# Shaping a nanobody against Gp29

A largely helical surface on Gp29 poses a mixed chemical problem: hydrophobic side chains lie among charged and polar ones, and a binder has to cover the former without depriving the latter of water or hydrogen-bond partners.

The target sequence: MKTLKDLRNDYNLTQEELAKLFEVSSRTIQNMEKDSSNIKDSLLSKYIVAFNVKYDEIFLGNEYENNVFSDEKKQSIIESFKQLQKV

The starting nanobody: QLQLVESGGGLVQAGGSMRLSCAASGFIDNYLVGWHRQAPGKQRELVAKILGEFTNYDDSVKGRFTISRDNTKNTVYLQMNSLKVEDTAVYYCAALPLGSSGGSYYWGQGTQVTVSS

Backbone model:
Amino acid sequence: MKTLKDLRNDYNLTQEELAKLFEVSSRTIQNMEKDSSNIKDSLLSKYIVAFNVKYDEIFLGNEYENNVFSDEKKQSIIESFKQLQKV
Amino acid sequence: QLQLVESGGGLVQAGGSMRLSCAASGFIDNYLVGWHRQAPGKQRELVAKILGEFTNYDDSVKGRFTISRDNTKNTVYLQMNSLKVEDTAVYYCAALPLGSSGGSYYWGQGTQVTVSS
């Protein structure tokens, strides 16, 4: 699963560039990347079409849920690195 | 290994119109495609880009240029209207694959656009 920020970064787009592409304000993109839990269907459809992803591939959540998701991804990477270092 | 070929450039009078084409050697449905230009002695600059049906334009060309795509022909177009002498440049097509970890842009060789006063 990927956050809205992950989708944007996969294509090397700035928040301003994505906002121009989606015809929304850059503040809208910034706010949705912090808290996507109440994203409107019209905006979510733009992410689905533009990034060629399915709804179930997108992580949607409030700021706390996004932070927990991102931290869990980082911890999984760190644990994998620690396993590689064991003799 | 995507190949891009630009065409449609040439000489046109100010106020005129011209359409550039960027033909791709394969499917570009999931690519971020852009038109860039480079005038003599200047840095290459983004003019327009298209991702799916979504488009973005540099402010200097907004309202005059239109980027579009025809997926059946694997081709992206740049319709240039109300051309100005300042639009004189080599125009390059560039494509970045979507849905994979970062990659390099594929670039065409460019097509010259010259706008005379």

All structures and binding outcomes here come from computation, and none has been measured. Numbering runs sequentially along each chain rather than by an antibody scheme. Each step swaps binder residues in the incumbent, the best design so far.

1. Thr55 goes to Leu in CDR2 and Leu98 to Trp in CDR3. The starting design has no reliable docking, so neither has contacts to assign. The predicted interface is likely worse than the incumbent's. The added hydrophobic surface does not settle the binder, and both swaps are dropped.

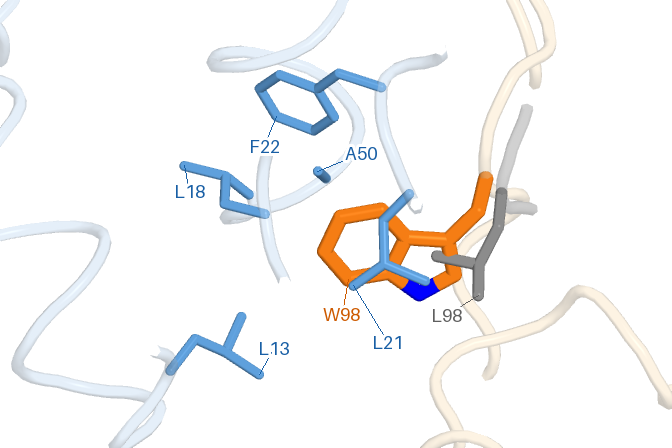
Leu98 to Trp near target Leu13, Leu21 and Phe22, with the old binder laid onto the new pose (old side chain gray, new orange, target residues blue). Dashes in these pictures mark polar contacts in a single prediction; only those that persist from model to model count as bonds in the text.

2. Leu32 goes to Phe in CDR1 and Asn56 to Gly in CDR2, neither with defined partners. The modelled complex appears less stable than the incumbent. Its placement remains uncertain, so no contacts explain the loss.

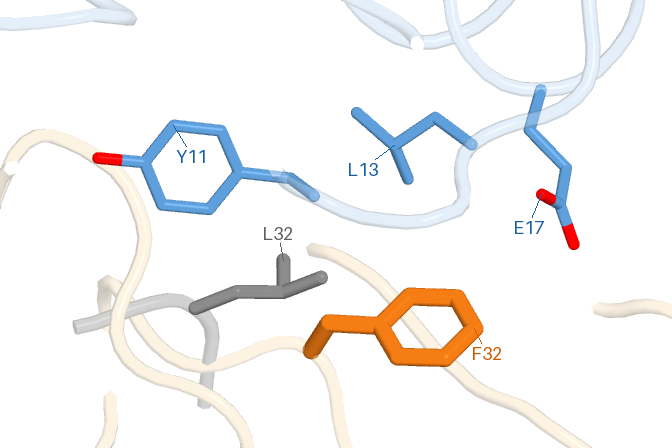
Leu32 to Phe, with target Tyr11, Leu13 and Glu17.

3. Leu51 goes to Thr in CDR2 and Gly99 to Leu in CDR3, again without known contacts. The predicted effect on affinity is detrimental. No dependable binding mode emerges, and I cannot separate the two swaps.

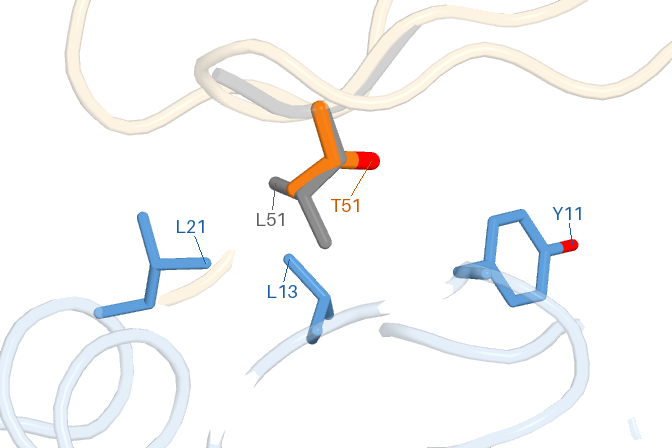
Leu51 to Thr near target Tyr11, Leu13 and Leu21, with the old binder laid onto the new pose.

4. Thr55 goes to Tyr and Gly99 to Met, both still lacking assigned partners. My guess from the prediction is that this weakens binding. The docking stays unresolved, and the starting design remains the incumbent.

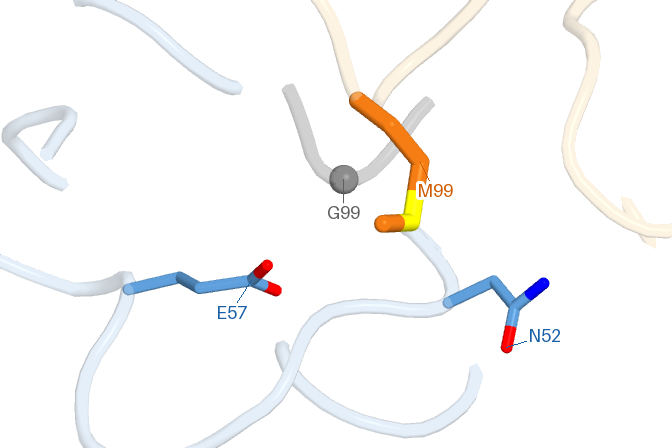
Gly99 to Met near target Asn52 and Glu57, with the old binder laid onto the new pose.

5. Asn56 goes to Leu in CDR2 and Ser101 to Pro in CDR3, neither with defined partners. Relative to the incumbent, the pair is predicted to favor complex formation strongly, and it is carried forward. A clear pose appears: Leu56 lies against target Glu17, Lys20 and Leu21, while Pro101 grazes target Asn9, Asp10 and Asn12. Leucine plausibly suits the target's leucine and the aliphatic stems of its charged neighbours, and proline may stiffen CDR3. Either could account for the gain.

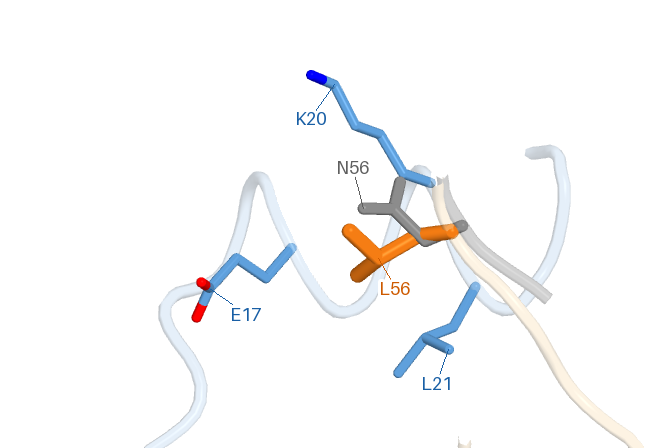
Asn56 to Leu, with target Glu17, Lys20 and Leu21.

6. Phe54 goes to Tyr and Pro101 to Val. Phe54, in CDR2, nestles among target Leu21, Phe22, Lys46, Val49 and Ala50, whereas Pro101 makes only glancing contact. The predicted interface is likely far worse than the incumbent's. Tyr54 keeps the same neighbours, but Val101 has no lasting contact. Binder Ser100 and Gly102 lose backbone hydrogen bonds to target Asp10 and Asn12, respectively, although binder Asn30 gains a bond to target Asn52. A loosened CDR3 or a hydroxyl in greasy surroundings could be responsible.

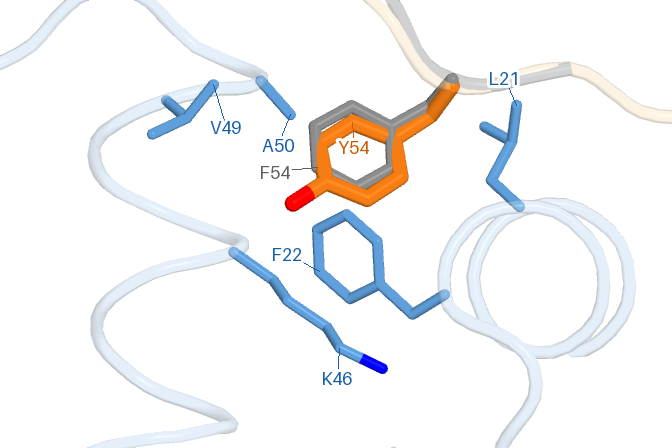
Phe54 to Tyr, with target Leu21, Phe22, Lys46, Val49 and Ala50.

7. Phe54 goes to Asp and Leu56 to Arg, replacing two side chains that share target Leu21. The modelled complex appears much less stable than the incumbent. It loses its defined pose, probably because charged groups are costly to strip of water and cover a hydrophobic patch poorly.

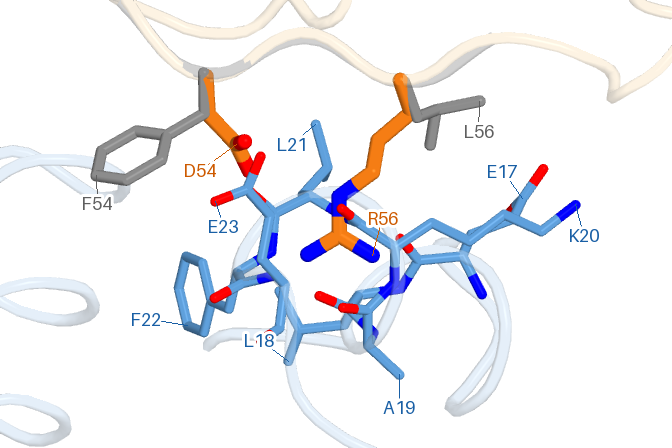
Phe54 to Asp and Leu56 to Arg, laid onto the earlier pose near target Glu17, Lys20, Leu21 and Phe22.

8. Glu53 goes to Phe and Phe54 to Arg; both CDR2 residues rest on target Val49. The expected effect on affinity is severely detrimental. The binder can no longer be placed reliably, which suggests that a ring at 53 cannot stand in for the one at 54.

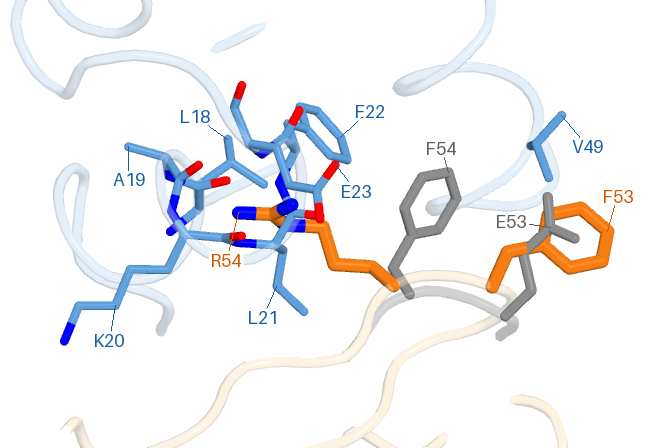
Glu53 to Phe and Phe54 to Arg, laid onto the earlier pose near target Leu21, Phe22 and Val49.

9. In CDR2, Gly52 goes to Asn and Glu53 to Ile. The glycine has no persistent partner, and the glutamate leans on target Val49. I expect this pair to strengthen binding, and it joins the incumbent. Both new side chains touch target Val49, and binder Asn52 also hydrogen-bonds to its backbone. The gain may come from that bond, from giving the valine a nonpolar neighbour, or from both.

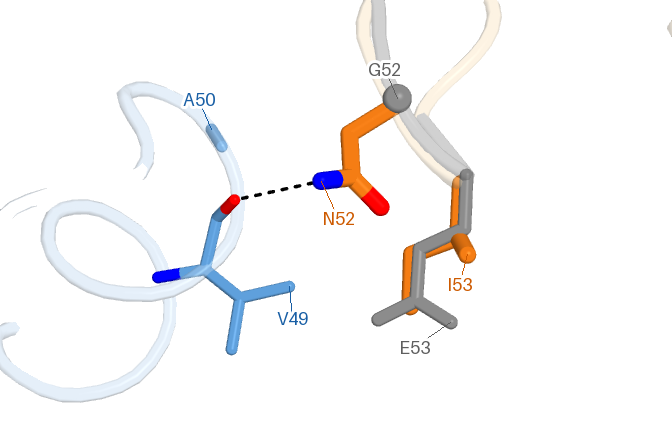
Gly52 to Asn and Glu53 to Ile, with target Val49 and Ala50.

10. Leu51 goes to Phe and Ile53 to Tyr. Leu51 sits against target Tyr11, Ala50 and Phe51, and Ile53 against target Val49. In the model, the swaps seem to disfavor complex formation strongly. No trustworthy pose survives; perhaps two aromatic rings demand more room than CDR2 has here.

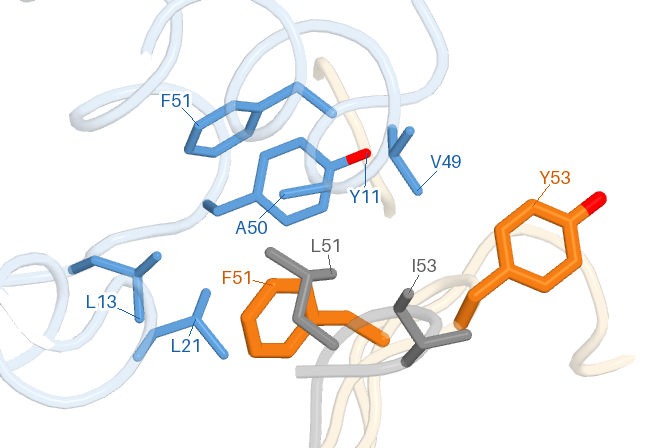
Leu51 to Phe and Ile53 to Tyr, with target Tyr11, Val49, Ala50 and Phe51.

11. In CDR3, Pro97 goes to Ala and Gly99 to Asn. Pro97 brushes target Asp10 and Tyr11, while Gly99 shares a main-chain hydrogen bond with Asp10. The predicted interface is likely much worse than the incumbent's. The docking becomes uncertain. Proline restricts the backbone and glycine permits unusual turns, so either loss could reshape the loop.

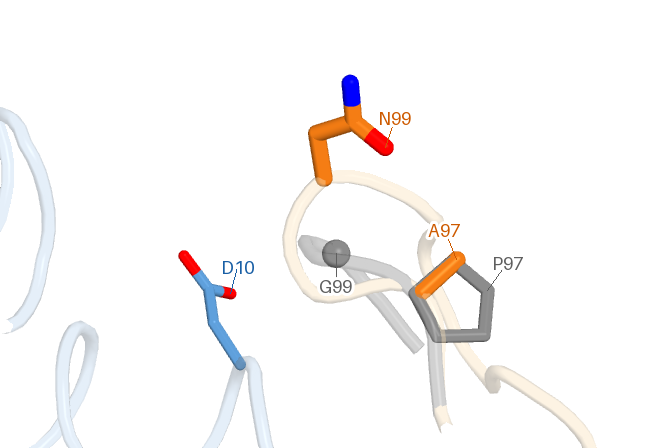
Pro97 to Ala and Gly99 to Asn, laid onto the earlier pose near target Asp10.

12. Phe54 goes to Leu and Leu98 to Trp. Phe54 occupies the patch around target Phe22, and Leu98 contacts target Asp10 and Tyr11. The computed complex appears far less stable than the incumbent, and it has no settled geometry. Leucine may underfill the patch, or tryptophan, also present in step 1, may be too bulky.

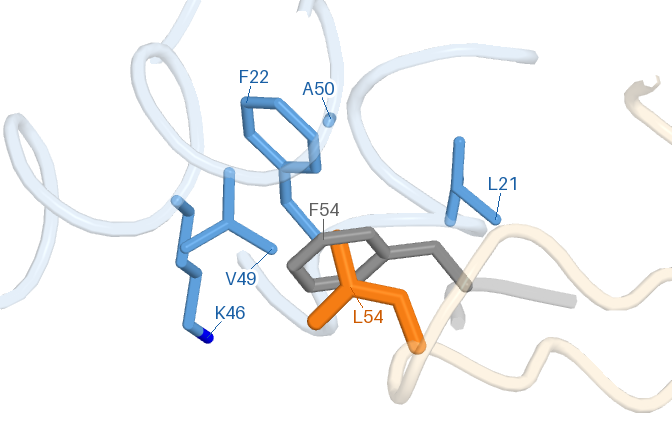
Phe54 to Leu, with target Leu21, Phe22, Lys46, Val49 and Ala50.

13. In CDR2, Leu51 goes to Val and Tyr57 to Glu. Leu51 touches target Tyr11, Ala50 and Phe51; Tyr57 has no regular partner. The predicted effect on affinity is beneficial, and both swaps are kept. Val51 gives up target Phe51, which binder Leu98 picks up while leaving Asp10. Binder Tyr31 gains a backbone hydrogen bond to target Tyr11, and framework Asp59 a salt bridge to target Lys20, though binder Ile53 leaves Val49. The smaller valine may let the binder reseat. Glu57 makes no steady contact, but could help indirectly.

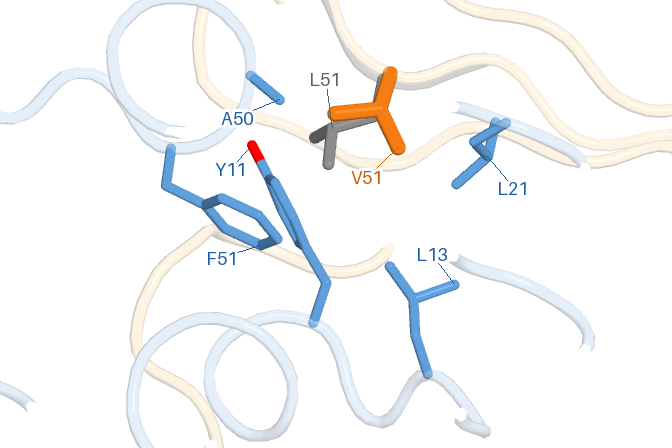
Leu51 to Val, with target Tyr11, Ala50 and Phe51.

14. Asn30 goes to Met in CDR1 and Pro97 to Trp in CDR3. Asn30 hydrogen-bonds to target Asn52 and, through backbone, to Tyr11; Pro97 skims target Asp10 and Tyr11. My reading of the prediction is that binding weakens greatly. The pose is no longer defined, possibly because methionine cannot replace the amide's bonding or because CDR3 needs its proline.

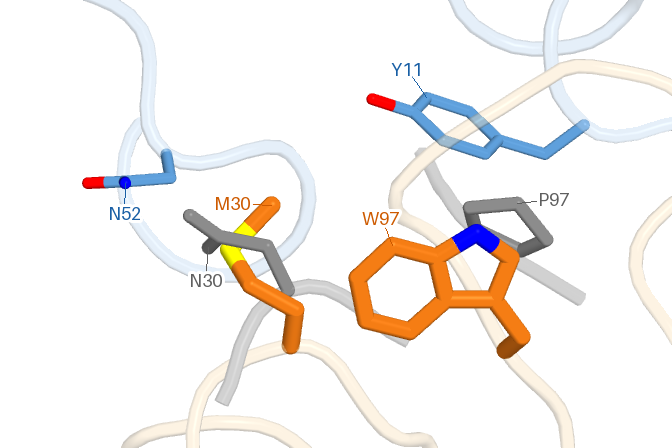
Asn30 to Met and Pro97 to Trp, with target Tyr11 and Asn52.

15. Val51 goes back to Leu, and Gly102 in CDR3 goes to Ile. Val51 meets target Tyr11 and Ala50, and Gly102 makes a backbone hydrogen bond to target Asn12. Relative to the incumbent, the pair is predicted to disfavor complex formation. Ile102 loses that bond. Leu51 regains target Phe51 and Ile53 regains target Val49, while binder Tyr31 loses its bond to Tyr11 and Leu98 leaves Phe51. This partly reverses step 13, suggesting that position 51 governs the seating, though either swap could cause the penalty.

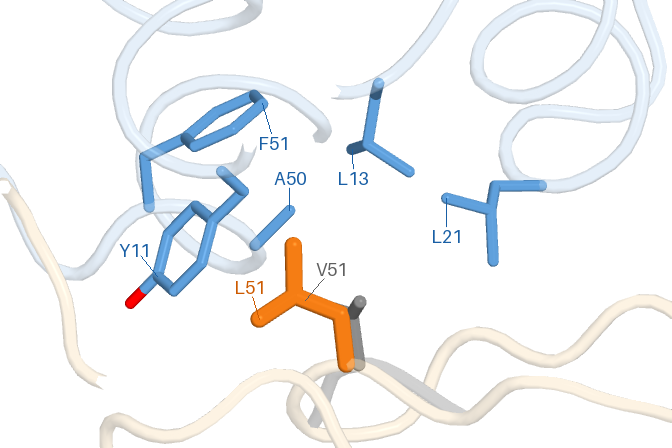
Val51 to Leu, with target Tyr11, Ala50 and Phe51.

16. Leu56 goes to Tyr and Gly99 to Asn. Leu56 covers target Glu17, Lys20 and Leu21, and Gly99 bonds to the backbone of target Asp10. The computed interface is likely far worse than the incumbent's, with no dependable docking. Asn99 recurs from step 11, which casts suspicion on it, but tyrosine may also fit poorly.

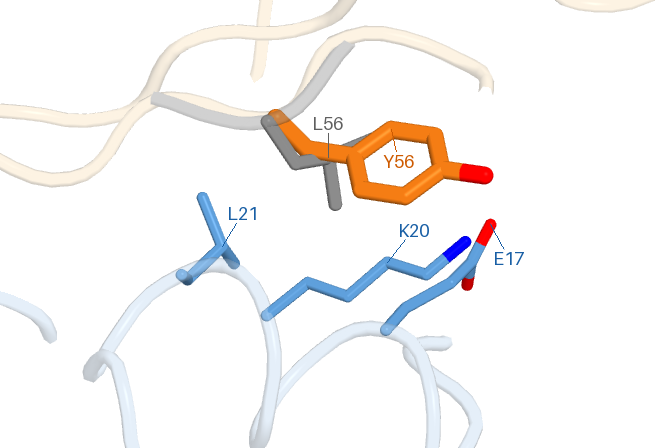
Leu56 to Tyr, laid onto the earlier pose near target Glu17, Lys20 and Leu21.

17. In CDR3, Leu96 goes to Asp and Gly102 to Ile. Leu96 lies on target Tyr11 and Asn12, and Gly102 bonds to Asn12. The modelled complex appears much less stable than the incumbent, and its pose becomes uncertain. Ile102 still allows a defined pose in step 15, so I suspect the carboxylate replacing a hydrophobic contact on Tyr11.

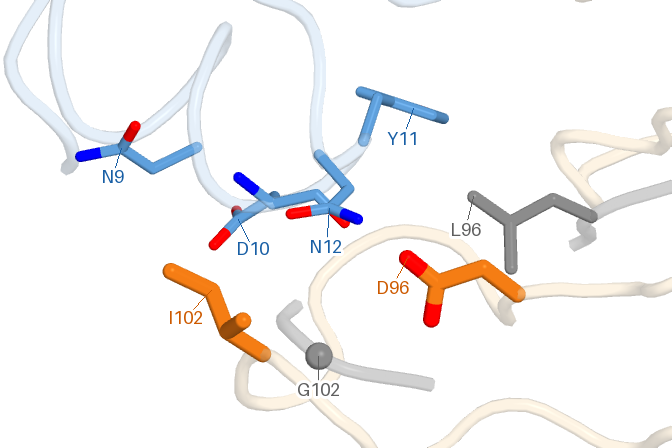
Leu96 to Asp and Gly102 to Ile, with target Asn9, Asp10, Tyr11 and Asn12.

The best design is that of step 13, which carries Val51, Asn52, Ile53, Leu56, Glu57 and Pro101. It has a confidently modelled interface and is predicted to bind far better than the start.

Its sequence: QLQLVESGGGLVQAGGSMRLSCAASGFIDNYLVGWHRQAPGKQRELVAKIVNIFTLEDDSVKGRFTISRDNTKNTVYLQMNSLKVEDTAVYYCAALPLGSPGGSYYWGQGTQVTVSS

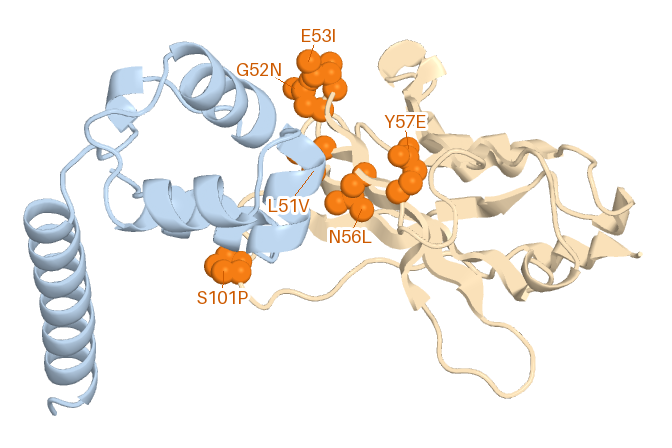
The final complex, with the target pale blue, the binder pale orange and side chains that differ from the start as orange spheres.

Since every step pairs two swaps, the preferences at single positions are inferences. In CDR2, the predictions favor well-sized hydrophobic side chains: Phe54 on the patch formed by target Leu21, Phe22, Val49 and Ala50, Leu56 beside target Leu21, and a compact Val51 against target Tyr11 and Ala50. Binder Leu32, Leu96 and Leu98 also gather around Tyr11.

Polar contacts border this core. Binder Asn52 bonds to the backbone of target Val49 and binder Asn30 to target Asn52, while binder Lys49 and Asp59 pair with target Glu17 and Lys20. In CDR3, the predictions favor prolines at 97 and 101 and glycines at 99 and 102, probably to present the backbone to target Asp10 and Asn12. They argue against replacing those residues or Phe54, putting charge at 54, 56 or 96, and adding aromatic bulk at 51, 53, 56 or 98.